# Substitutions in a minibinder against a RelE/StbE family toxin

The starting design is a 92-residue helical minibinder that lays its helices 3 and 4, with a smaller contribution from helix 1, against a mostly helical patch of its target. That target is a bacterial mRNA interferase toxin of the RelE/StbE family, from a type II toxin-antitoxin system. All structures and outcomes here are predicted by a model rather than measured, and real binding may differ.

Target sequence: MKKSLSRIDYSKGFNKQLKKAPLSIKIALRQRLGLFIADQFHPQLNNHTLTGKYKGYRSINITGDWRAIYSEEKDAVIFELLGTHSQLYK

Starting design: SKEVVKENIRILEEIAAAVAASADSKQLKKALRALKRRYAAIGNTWAVLVLQDVIDITKDKEEEAGGKGLDWAGLNNELYSLLQIAINRLRQ

The two are predicted to dock like this:
Amino acid sequence: MKKSLSRIDYSKGFNKQLKKAPLSIKIALRQRLGLFIADQFHPQLNNHTLTGKYKGYRSINITGDWRAIYSEEKDAVIFELLGTHSQLYK
Amino acid sequence: SKEVVKENIRILEEIAAAVAASADSKQLKKALRALKRRYAAIGNTWAVLVLQDVIDITKDKEEEAGGKGLDWAGLNNELYSLLQIAINRLRQ
């Protein structure tokens, strides 16, 4: 069965954090999004479900302790938050 | 793939070279916009987005400086260093 790409959306909060992120993180994020589009569960992404505060969301690793948190809908992936582990779980 | 990663390294090296060669932020933006046009013409979306990131950072720093004048040497060094970090990560 041929797999269709889900639509990828970005929340206002995600875009705000992306704008603030250092250039090296912006570049890493764009590389990781390319990997995500090609293979959503590529091992390098460490794509996993979250519990507690972010129950119902998933996380991918960007680089270092930077993470992107996303939710899934029927036909869309929505990136909601971007930050370091401490920023996201404080 | 390995070929995409090699191409992305070359693109980052090209941007870093433009940073190193530019005498001020105006010259840098002109060089980056020319590169962005070339990569847009061949459909390289990743390159276009990265080039726009560097352009936007430069513009934001110009706005923050306002009448005080941009610390170009500081911005130049920061951009070059962050590009080298990104290149090194891709080489691993």

Target L23 is surrounded by binder V54, I57, L82 and L83, and target I27 by binder L12, W46, V50 and A86. Binder D53 and D60 form salt bridges with target R30 and K19, respectively. Each trial modifies the best design so far, called the parent, and is compared with it. Substituted positions always belong to the binder.

## The face formed by helices 3 and 4

Trial 1 changes W to L at position 46, in helix 3, and scores far below the parent. W46 rests against target I27, R30 and Q31, whereas the variant cannot be placed on the target with confidence. Leucine is hydrophobic too, but probably cannot cover the surface that a broad ring does.

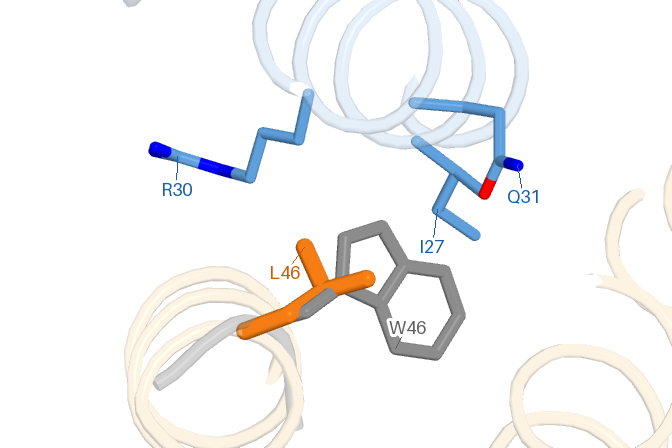
W to L at position 46 on the parent's pose, with the old side chain gray, the new one orange and target I27, R30 and Q31 blue. The close-ups each come from a single predicted structure, whose polar contacts are dashed; some don't hold up in repeat predictions, and the text doesn't count them.

Trial 2 combines D to E at position 60 with L to T at position 82, and scores about level with the parent, which is retained. E60 loses the salt bridge to target K19. In helix 4, T82 keeps the contact with target L23 and adds S24, while binder L83 and I85 lose their packing. These changes may offset one another.

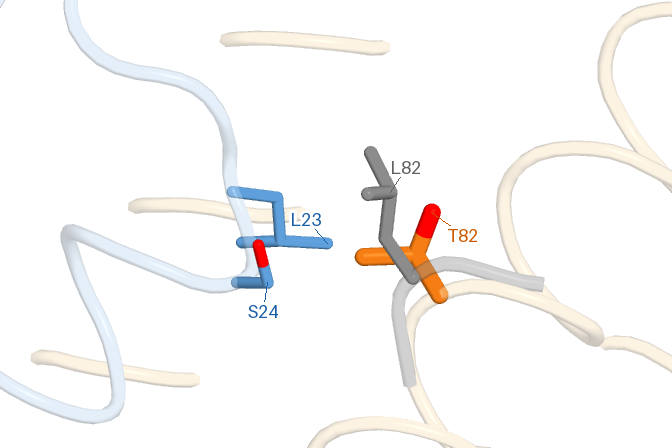
L to T at position 82, with target L23 and S24.

In trial 3, I to V at position 85 gives a predicted loss. I85, in helix 4, packs against target S24, which valine only grazes. The extra carbon of isoleucine seems to supply useful reach.

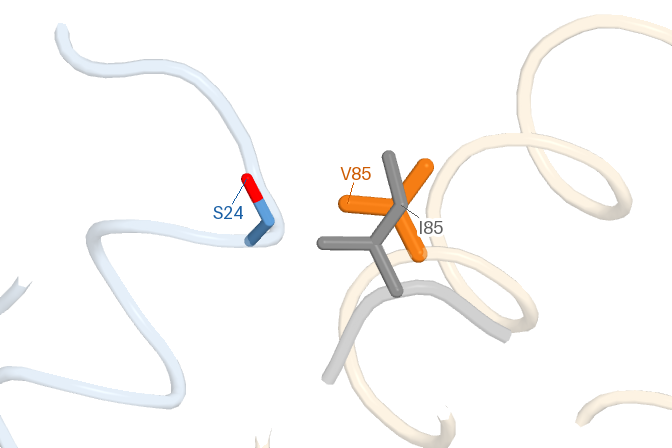
I to V at position 85, with target S24.

Trial 4, L to R at position 82, brings a large predicted loss. The parent's leucine lies against target L23, and the variant has no reliable pose. A long, charged side chain may be hard to accommodate in this hydrophobic cluster, particularly on a positively charged patch.

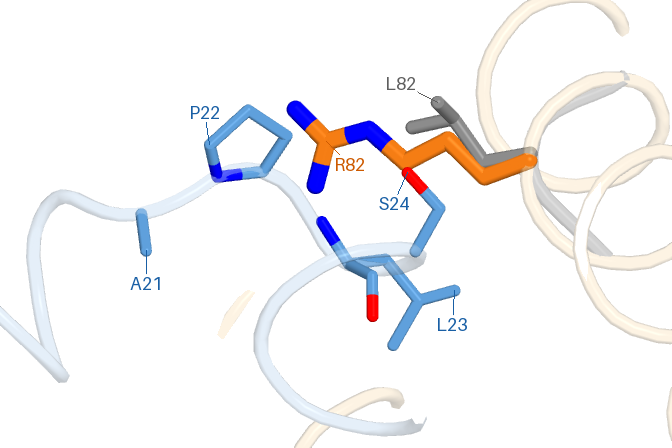
L to R at position 82 on the parent's pose, with target A21, P22, L23 and S24.

With W to Q at position 46, trial 5 scores far below the parent. No dependable arrangement replaces the ring's packing on target I27, R30 and Q31. Glutamine can hydrogen bond, but that apparently does not compensate for losing a flat, largely nonpolar surface.

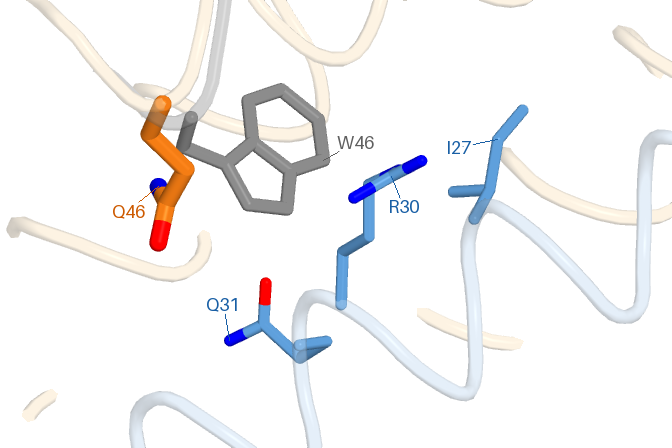
W to Q at position 46 on the parent's pose, with target I27, R30 and Q31.

Trial 6 pairs W to A at position 46 with I to L at position 85, for a large predicted loss. In the parent these positions cover target I27, R30, Q31 and S24, but the variant's placement is uncertain. Removal of the ring is a plausible cause given trials 1 and 5, although the effect of L85 cannot be separated.

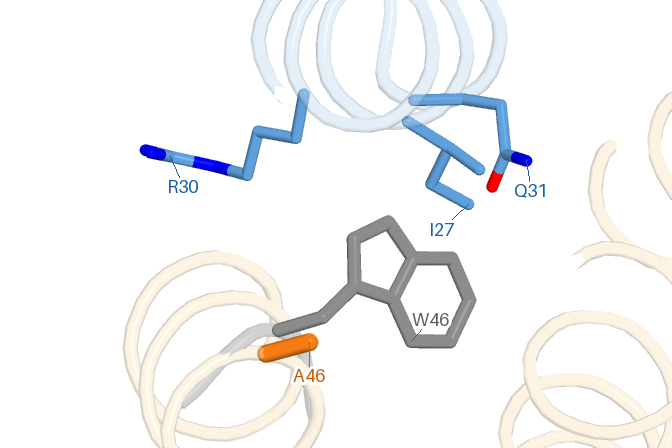
W to A at position 46 on the parent's pose, with target I27, R30 and Q31.

## Helix 1 and the target surface from L23 to Q31

Trial 7 makes two substitutions in helix 1, N to R at position 8 and A to K at position 18, and scores far below the parent. N8 only brushes target Q31, A18 has no stable contact, and the variant yields no trustworthy pose. Added positive charge may be unfavorable near this basic patch, but the contacts do not explain the result.

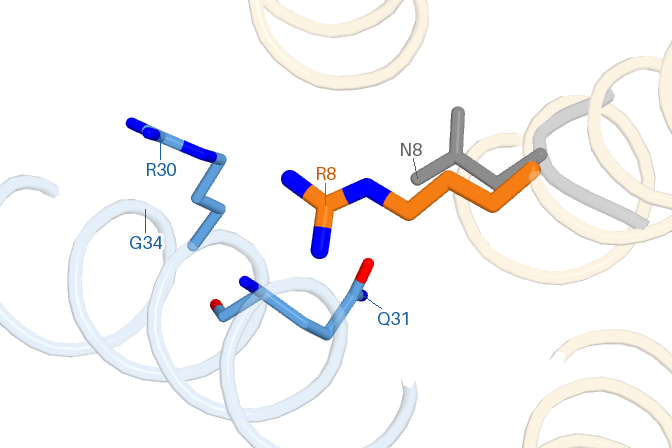
N to R at position 8 on the parent's pose, with target R30, Q31 and G34.

In trial 8, V to Q at position 5 produces a large predicted loss. V5 has only marginal contact with target Q31, yet the variant cannot be positioned reliably. So small a contact hardly accounts for this, and valine may instead support the binder's own packing.

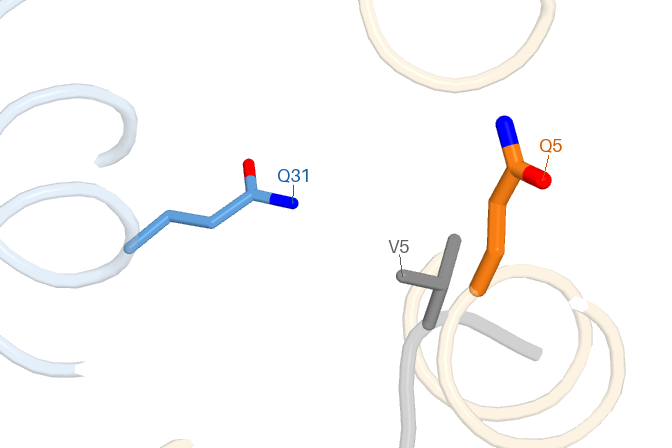
V to Q at position 5, with target Q31.

Trial 9 changes D to W at position 53 and L to S at position 90, and scores far below the parent. D53 packs against target K26 and pairs with R30, while L90 lightly touches target Q31. The variant has no well-defined pose. Loss of the salt bridge, added bulk and a more polar helix 4 could each contribute.

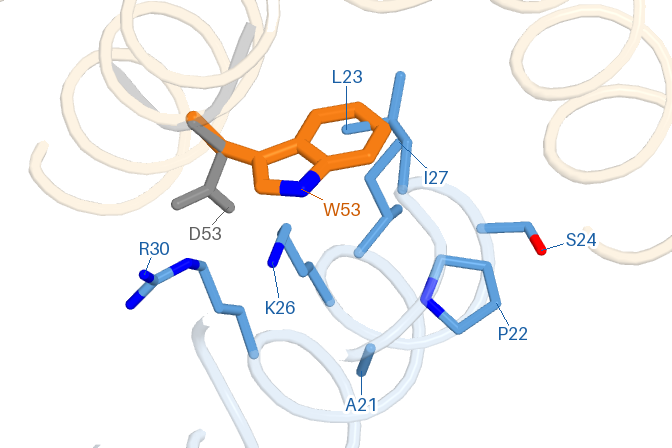
D to W at position 53 on the parent's pose, with target residues including L23, K26, I27 and R30.

Trial 10 joins N to Q at position 8 with L to F at position 79, for a large predicted gain. Q8, like N8, only skims target Q31. In helix 4, F79 packs against target L23, which L79 scarcely reaches. Fuller enclosure of that leucine is a plausible explanation, though neither substitution is tested alone. Both enter the new parent.

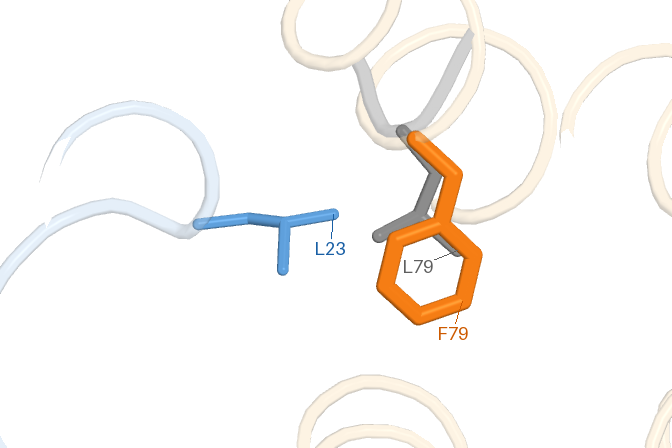
L to F at position 79, with target L23.

## Helix 3 beside target R30

Trial 11, W to F at position 46, scores above the parent and is carried forward. In this parent W46 packs against target I27 and R30, and F46 contacts both as well as Q31. Together with the leucine and glutamine variants, this suggests that the site favors an aromatic ring, with the smaller ring fitting better.

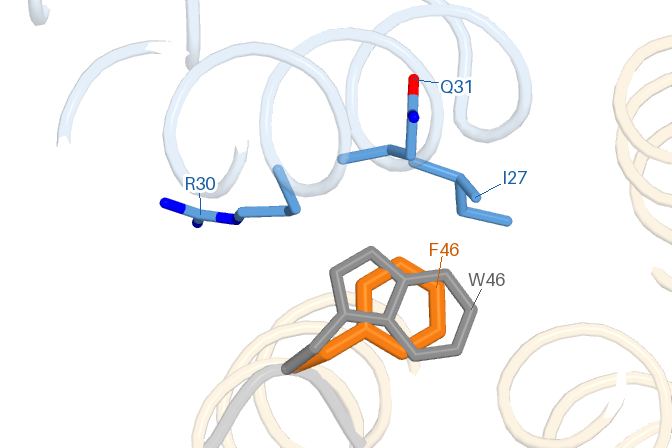
W to F at position 46, with target I27, R30 and Q31.

In trial 12, D to E at position 53 causes a large predicted loss. Aspartate lies against target K26 and forms the salt bridge with R30, whereas glutamate leaves the pose unresolved. Because the charge is unchanged, the extra methylene probably misplaces the carboxylate or crowds the site.

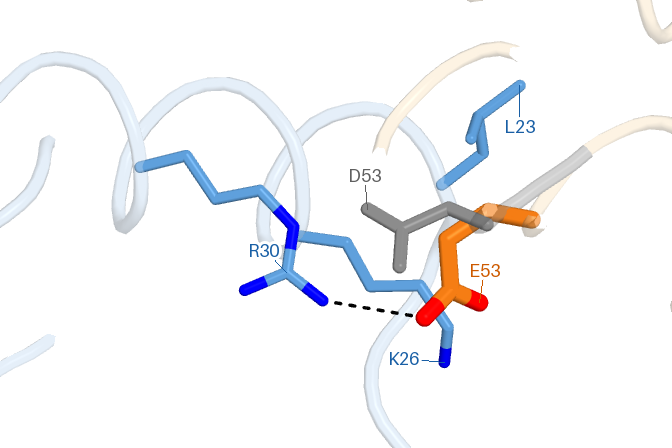
D to E at position 53, with target L23, K26 and R30.

## Helix 4 and the periphery

Trial 13 changes L to Q at position 82, a predicted gain that passes into the parent. Q82 preserves leucine's packing on target L23 and S24, and adds hydrogen bonds to the backbone of both and to the S24 side chain. Binder A86 also gains contact with target S24. Backbone groups near the start of a helix often lack partners, and a neutral amide may satisfy them better than short threonine or charged arginine.

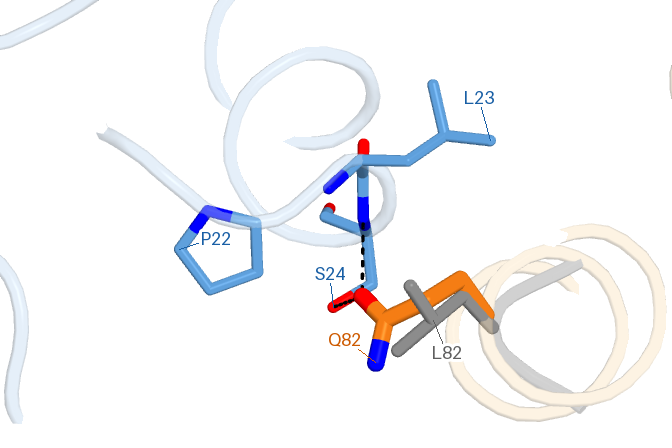
L to Q at position 82, with target P22, L23 and S24.

With R to E at position 89, trial 14 shows essentially no predicted change. E89 maintains the packing on target T63 and adds a salt bridge with target R32. A charge pair at the edge may be worth little in competition with water. The parent keeps R89.

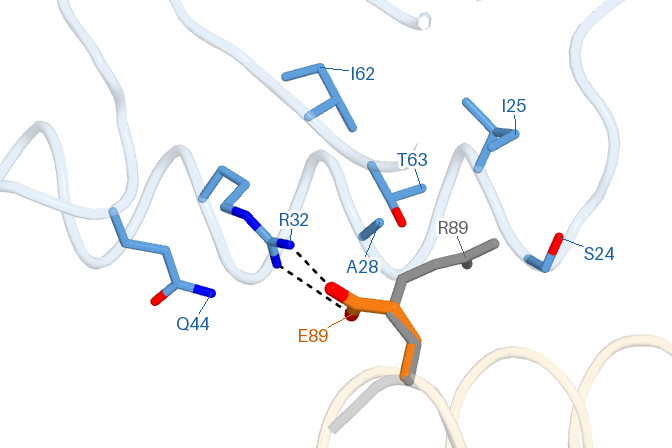
R to E at position 89, with target residues including R32 and T63.

Trial 15, F to Y at position 79, scores on a par with the parent and is not adopted. Either ring packs against target L23, so the hydroxyl appears to add little.

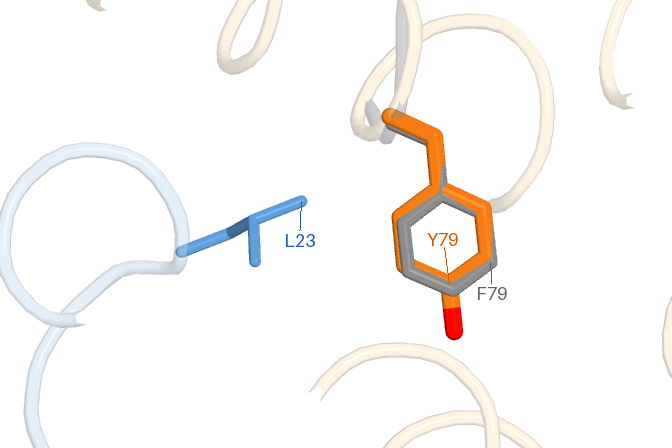
F to Y at position 79, with target L23.

In trial 16, L to K at position 83 scores far below the parent. L83 belongs to the cluster around target L23, and with lysine no convincing complex emerges. The likely cost is the burial of a charge among nonpolar side chains.

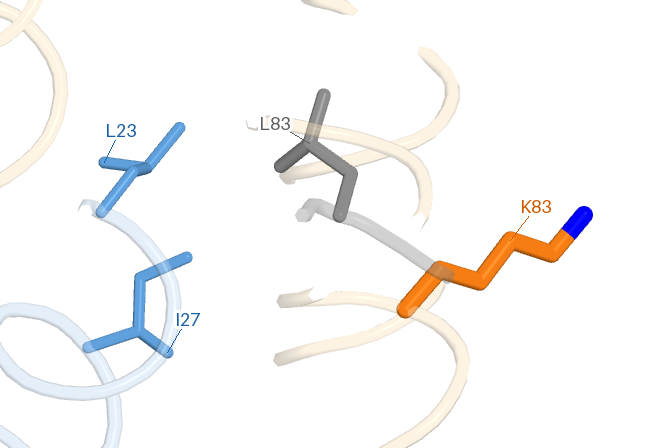
L to K at position 83 on the parent's pose, with target L23 and I27.

Trial 17 changes E to Q at position 13, in helix 1, with no appreciable predicted effect. Neither residue contacts the target consistently, which may be why removing the charge matters little. E13 stays.

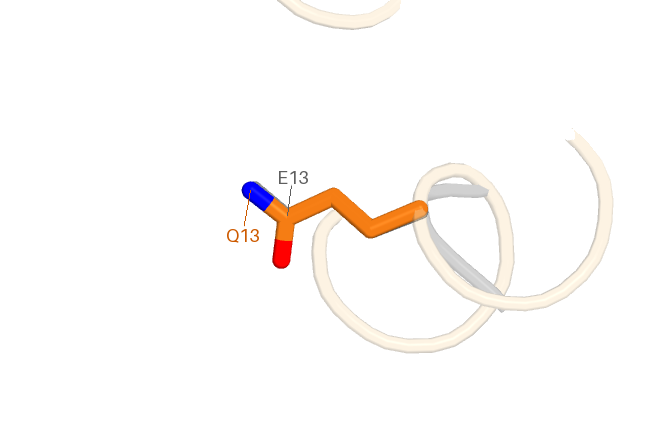
E to Q at position 13, with no target residue near enough to draw.

## The interface as a whole

The best design is that of trial 13, which scores far above the start and has a confidently predicted interface. It carries N to Q at position 8, W to F at position 46, L to F at position 79 and L to Q at position 82.

Final design: SKEVVKEQIRILEEIAAAVAASADSKQLKKALRALKRRYAAIGNTFAVLVLQDVIDITKDKEEEAGGKGLDWAGLNNEFYSQLQIAINRLRQ

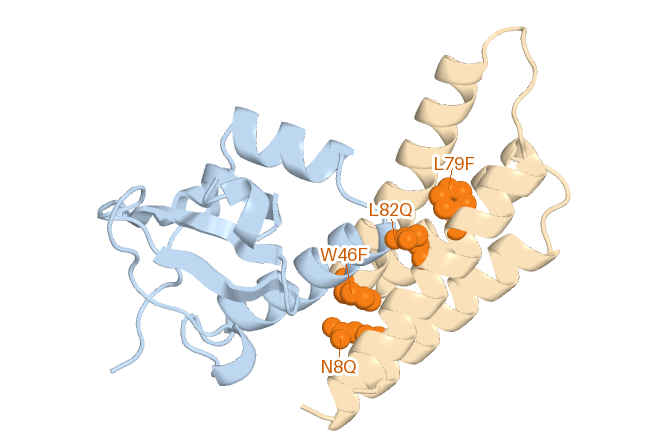
The final complex, with the target pale blue, the binder pale orange and side chains that differ from the start as orange spheres.

The predictions favor a binder that encloses the target's L23 and I27 in nonpolar side chains. Binder V54, I57, L83 and an aromatic residue at position 79, either F or Y, surround the leucine. Binder L12, V50, A86 and a ring at position 46, preferably F, cover the isoleucine. Around this core, the favored binder residues are aspartate at 53 to pair with target R30, glutamine at 82 to hydrogen bond with target L23 and S24, and isoleucine rather than valine at 85.

The predictions disfavor non-aromatic replacements at position 46, a longer acid at 53, positive charge at 82 or 83, and glutamine in place of valine at 5. An extra salt bridge from position 89 brings no clear predicted gain, so shape and well-placed polar groups near the core appear to matter more than an added charge pair at the edge.